User: The target is a RidA family protein from Cyanophyceae: MSQIERLNPTCLFNSIPFGFSQIVKAPAKARLVFIAGQLGEKSNGEPANDFETQVQWSFENLRLALQQANSSPQSVLKITILVVNLNQERLSYISASRREFFGEHKPASTIIPVPRVAGDGMEFEIDAIAIES

The starting antibody Fv is: VH: QVQLVQSGAEVKKPGSSVKVSCKASGGSFSPGPTHWVRQAPGQGLEYLGYIFLILKKRNYNEKFKGRVTITADKSTSTAYMELSSLRSEDTAVYYCARYDFSRSSGPQFYWGQGTMVTVSS VL: DVVMTQSPLSLPVTLGQPASISCRSSQSLLNSMGTNMLYWFQQRPGQSPRRLIYKASNRASGVPDRFSGSGSGTDFTLKISRVEAEDVGVYYCMQRLQSFLTFGQGTKLEIK

Where do they meet?

Expert: On target helices and neighbouring loops, where acidic residues surround Trp57 and Tyr93. All structures and binding outcomes here are computed, and none is measured. HC and LC mark the antibody's heavy and light chains, each numbered sequentially; other residues are the target's.

User: The first trial puts alanine in place of HC Pro107 and glycine in place of LC Ser32. What happens?

Expert: The proline grazes Trp57, and the serine hydrogen-bonds to Arg90 and Glu123. The prediction comes out about level, so the starting design stays. Glycine loses both bonds, perhaps offset by new contacts from HC Arg103.

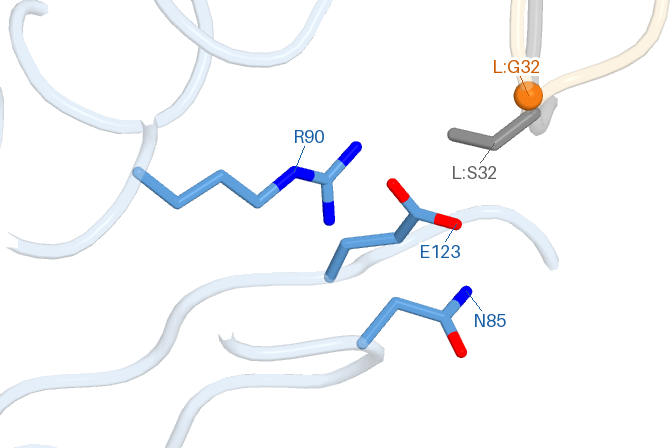
Glycine in place of LC Ser32 near Arg90 and Glu123, with old side chains gray, new orange and target residues blue. The close-ups each come from a single predicted structure, whose polar contacts are dashed; a bond that most other predictions lack is treated as absent in the text.

User: What about leucine in place of both HC Pro31 and HC Ile54, methionine in place of HC Leu55, and valine in place of HC Pro107?

Expert: In order, the originals touch Gln56; Ala96, Arg99 and Glu100; Ser92; and, faintly, Trp57. This variant comes out far behind, with no reliable pose to explain why.

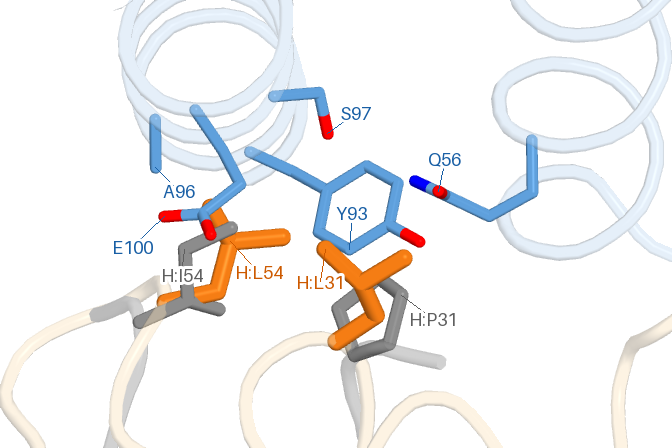
Leucines at HC 31 and 54, overlaid on the earlier pose near Gln56 and Ala96.

User: Aspartate in place of HC Pro31 and tryptophan in place of HC Phe101?

Expert: Both originals rest against Gln56; the phenylalanine also meets Glu52, Thr53 and Trp57. The prediction puts this far behind, its placement uncertain. Charge repulsion or crowding could be responsible.

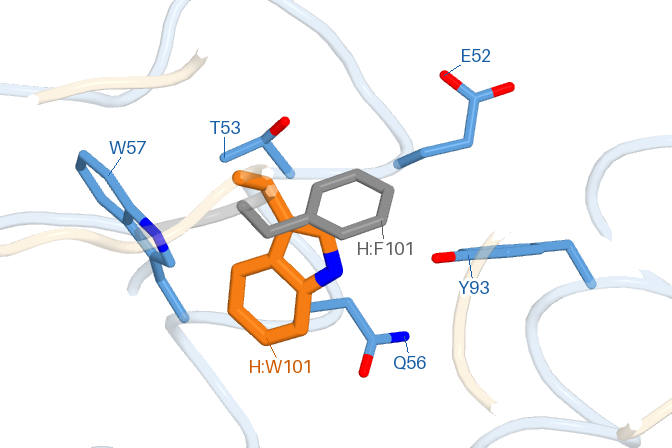
Tryptophan at HC 101, overlaid on the earlier pose near Glu52, Thr53 and Gln56.

User: Histidine in place of HC Pro31 and aspartate in place of HC Arg103?

Expert: The proline touches Gln56, while the arginine lies against Trp57 and Glu60 and bonds to Lys42 and Asn61. The pair falls far behind, without a dependable pose. Glu60 might repel the aspartate.

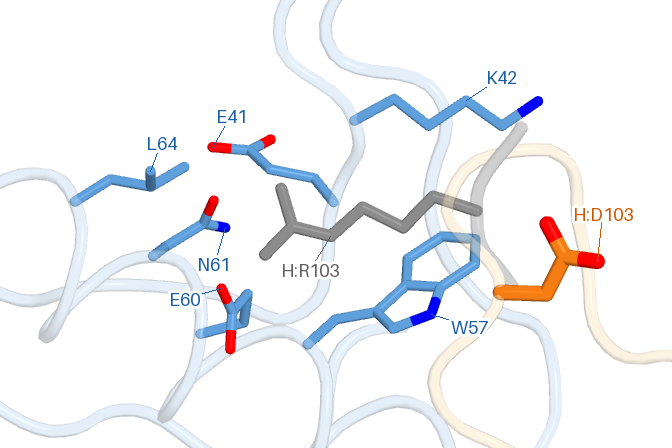
Aspartate at HC 103, overlaid on the earlier pose near Trp57 and Glu60.

User: Leucine in place of HC Ile54, arginine in place of HC Phe101, aspartate in place of HC Ser102, and lysine in place of HC Arg103?

Expert: The isoleucine sits against Ala96 and Glu100; the others gather around Trp57. These come out far behind. No trustworthy pose emerges, though rearranging charges around an aromatic ring may disturb packing.

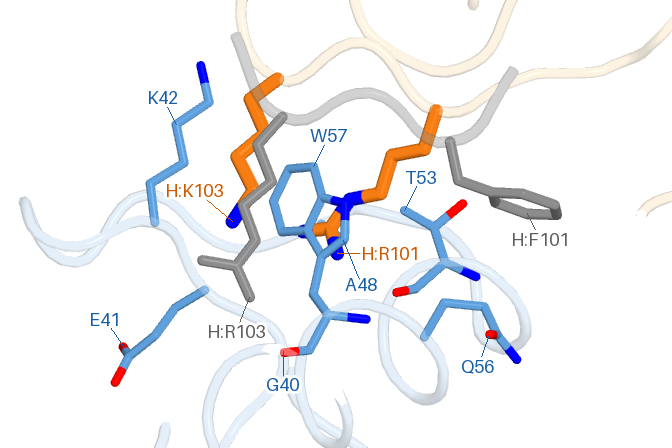
Arginine at HC 101 and lysine at HC 103, overlaid on the earlier pose near Lys42 and Trp57.

User: Proline in place of HC Arg103 and glutamine in place of HC Pro107?

Expert: The arginine contacts Lys42, Trp57, Glu60 and Asn61; the old proline just brushes Trp57. This comes out ahead in the prediction and becomes the best design so far. HC Pro103 keeps the backbone bond to Lys42 and the Trp57 contact. HC Gln107 reaches Ala48, Thr53 and the Asn49 backbone. Loop stiffening or that added reach may help.

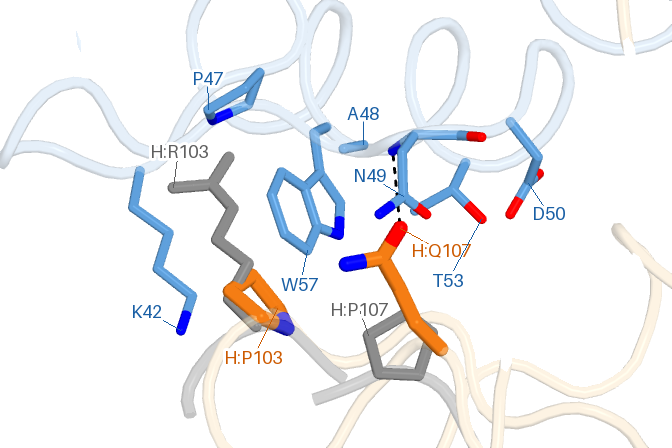
Proline at HC 103 and glutamine at HC 107, near Lys42, Asn49 and Trp57.

User: From there, arginine in place of HC Tyr99 and asparagine in place of HC Pro103?

Expert: The tyrosine hydrogen-bonds to Asp50 and Thr53; the proline meets Lys42 and Trp57. The result is roughly a tie, so neither change is kept. Arginine forms salt bridges with Asp50 and Glu52, possibly offset by losses such as HC Gln107's bond to Asn49.

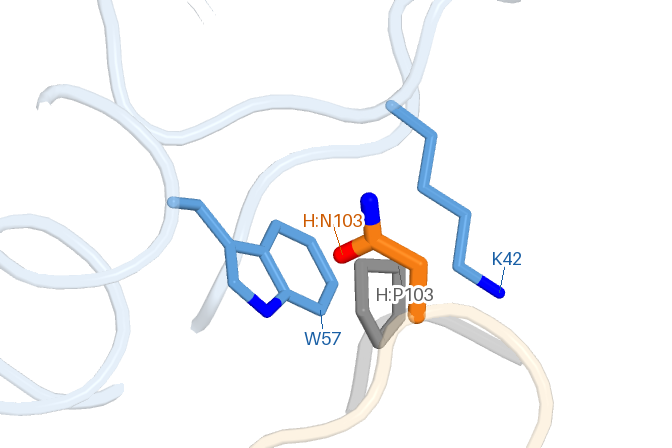
Asparagine at HC 103, beside Lys42 and Trp57.

User: Isoleucine in place of HC Pro31 and tryptophan in place of HC Gln107?

Expert: The proline contacts Gln56 and Tyr93, the glutamine Ala48, Asn49 and Thr53. This trial comes out behind. The antibody docks differently, with isoleucine by Ser92 and tryptophan against Glu52, Gln56 and Tyr93, suggesting the original arrangement cannot accommodate the bulk.

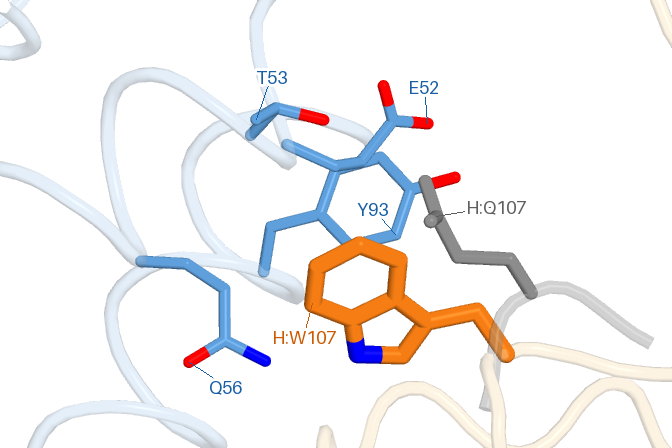
Tryptophan at HC 107 near Glu52, Gln56 and Tyr93, with the old binder overlaid on the new pose.

User: Arginine in place of HC Ile54 and methionine in place of HC Gln107?

Expert: The isoleucine nestles against Ala96, Ser97 and Glu100; the glutamine bonds to Asn49's backbone. The variant lands far behind, with no settled pose. Arginine may fit the helix poorly, and methionine's side chain cannot donate that hydrogen bond.

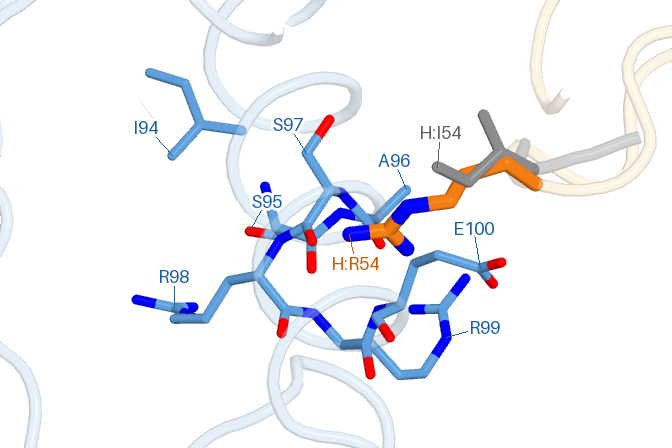
Arginine at HC 54, overlaid on the earlier pose near Ala96 and Glu100.

User: Methionine in place of HC Ser102 and tyrosine in place of LC Ser32?

Expert: The first serine skims Trp57; the second bonds to Arg90 and Glu123. In the prediction this trails far behind. Its contacts are uncertain, but either position may lack room.

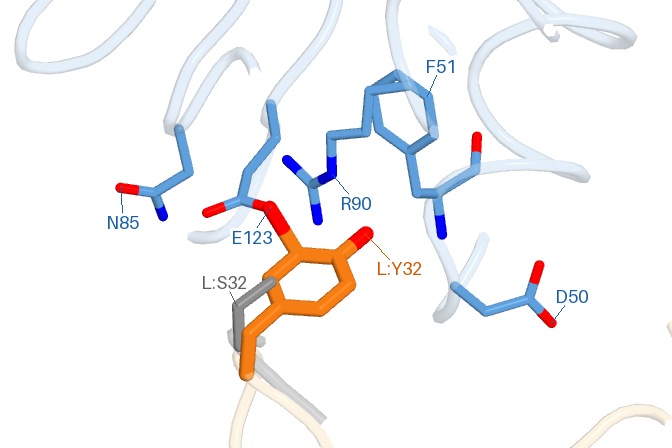
Tyrosine at LC 32, near Arg90 and Glu123.

User: Threonine in place of HC Ser30 and asparagine in place of LC Ser32?

Expert: The first serine hydrogen-bonds to Glu100, the second to Arg90 and Glu123. These changes come out behind. Both replacements touch the same partners without those bonds, suggesting that geometry matters as well as polarity.

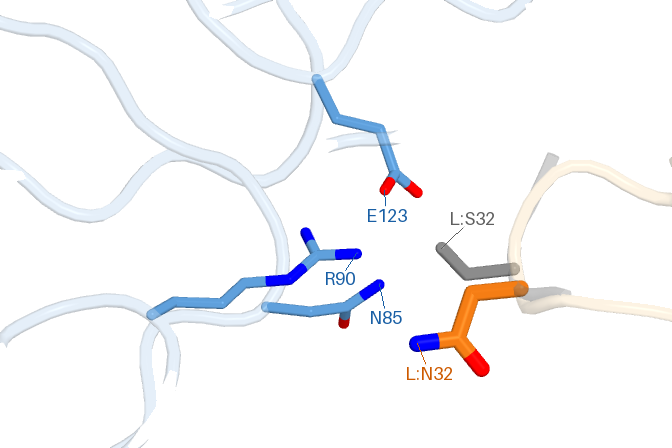
Asparagine at LC 32, near Asn85, Arg90 and Glu123.

User: Isoleucine in place of LC Met33 and aspartate in place of LC Asn58?

Expert: The methionine lies among Asn49, Asp50, Phe51, Gln54 and Glu123; the asparagine has no consistent contact. The pair comes out ahead, and both carry forward. Isoleucine fits against Asp50, Gln54, Gly121 and Glu123, perhaps benefiting from being less flexible. The aspartate also lacks steady contact, but could contribute indirectly.

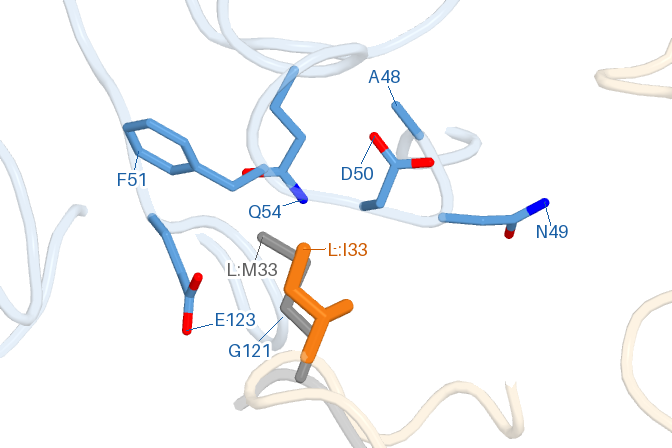
Isoleucine at LC 33, among Asp50, Gln54, Gly121 and Glu123.

User: Glutamine in place of HC Pro31, lysine in place of both HC Phe52 and LC Ile33, and leucine in place of LC Thr35?

Expert: The proline meets Gln56 and Tyr93, the phenylalanine Tyr93, the isoleucine the patch just described, and the threonine Asn49. This set comes out far behind. HC Lys52 trades Tyr93 for a salt bridge with Glu52, and LC Lys33 touches only Asn49 and Gly121. Glutamine keeps proline's contacts, while leucine loses a bond to Asn49. Lost packing at the lysines is a plausible cause.

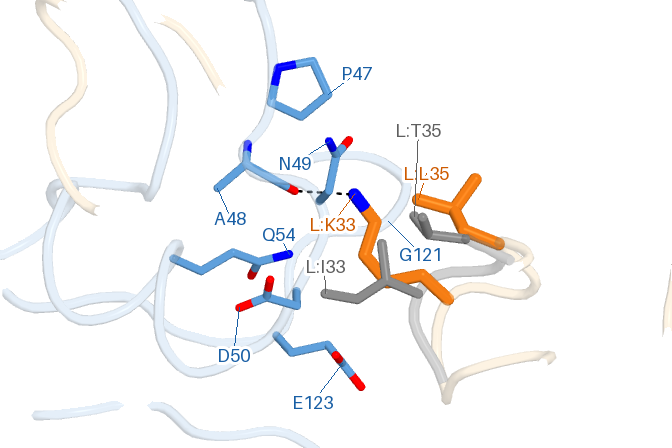
Lysine at LC 33 and leucine at LC 35, near Asn49 and Gly121.

User: Histidine in place of HC Phe52, leucine in place of HC Ile54, isoleucine in place of HC Phe101, and valine in place of LC Thr35?

Expert: The originals respectively touch Tyr93; the helix from Tyr93 to Glu100; Glu52, Thr53 and Trp57; and Asn49. The prediction places this ahead, making it the best design so far. Histidine retains Tyr93 and adds a hydrogen bond to Glu52. Leucine preserves the helix contacts, isoleucine adds Gln56, and valine touches Asn49 without bonding. Adding a polar contact while keeping the packing may explain the gain, though no change is isolated.

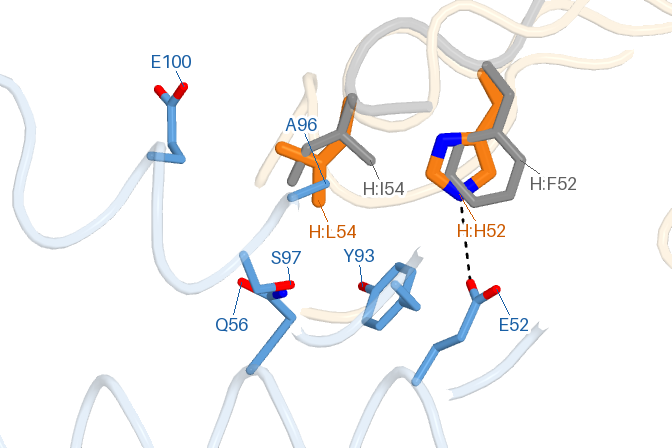
Histidine at HC 52 and leucine at HC 54, near Glu52, Tyr93 and Ala96.

User: Lysine in place of HC His52, arginine in place of HC Leu54, tryptophan in place of HC Ile101, and leucine in place of HC Pro103?

Expert: The first two share Tyr93, and the other two contact the helix around Trp57. This comes out far behind and is dropped. With no credible pose, excess bulk and misplaced charge are only guesses.

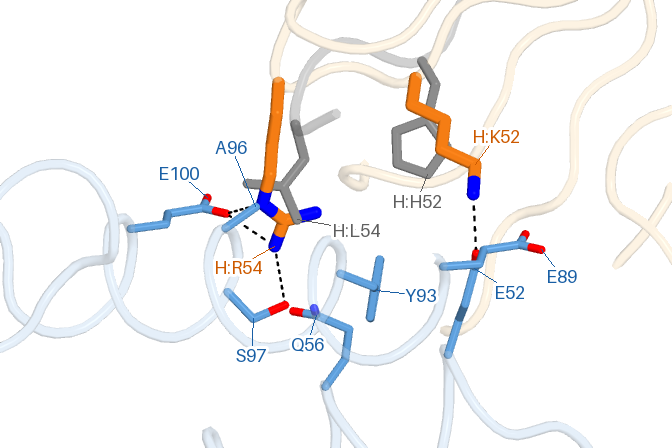
Lysine at HC 52 and arginine at HC 54, overlaid on the earlier pose near Glu52, Tyr93 and Glu100.

User: Which design is best overall, and what does this target want?

Expert: The best carries HC His52, Leu54, Ile101, Pro103 and Gln107, with LC Ile33, Val35 and Asp58. It comes out far ahead of the start, with a confidently predicted interface: VH: QVQLVQSGAEVKKPGSSVKVSCKASGGSFSPGPTHWVRQAPGQGLEYLGYIHLLLKKRNYNEKFKGRVTITADKSTSTAYMELSSLRSEDTAVYYCARYDISPSSGQQFYWGQGTMVTVSS VL: DVVMTQSPLSLPVTLGQPASISCRSSQSLLNSIGVNMLYWFQQRPGQSPRRLIYKASDRASGVPDRFSGSGSGTDFTLKISRVEAEDVGVYYCMQRLQSFLTFGQGTKLEIK

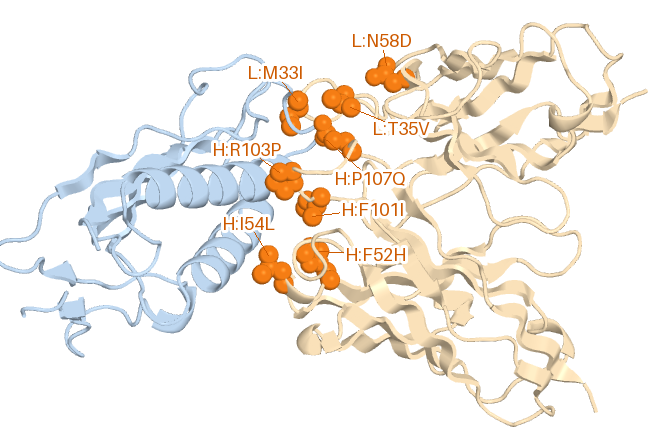
The final complex, with the target pale blue, the binder pale orange and changed side chains as orange spheres.

Along the helices, the predictions favor medium-sized nonpolar side chains at HC 54 and 101, proline at HC 103 against Trp57, and a ring at HC 52 that touches Tyr93 while bonding to Glu52. Around the loops, they favor glutamine at HC 107 bonding to Asn49, serine at LC 32 bonding to Arg90 and Glu123, and branched nonpolar residues at LC 33 and 35. Salt bridges from HC Lys74 to Glu100 and LC Arg96 to Asp50 persist, though no trial varies them.

The predictions disfavor variants that replace HC Pro31, enlarge LC Ser32, put tryptophan at HC 101, or bring positive charges into the packing positions, despite the acidic surface. Each of those changes comes with others, so individual blame remains an inference.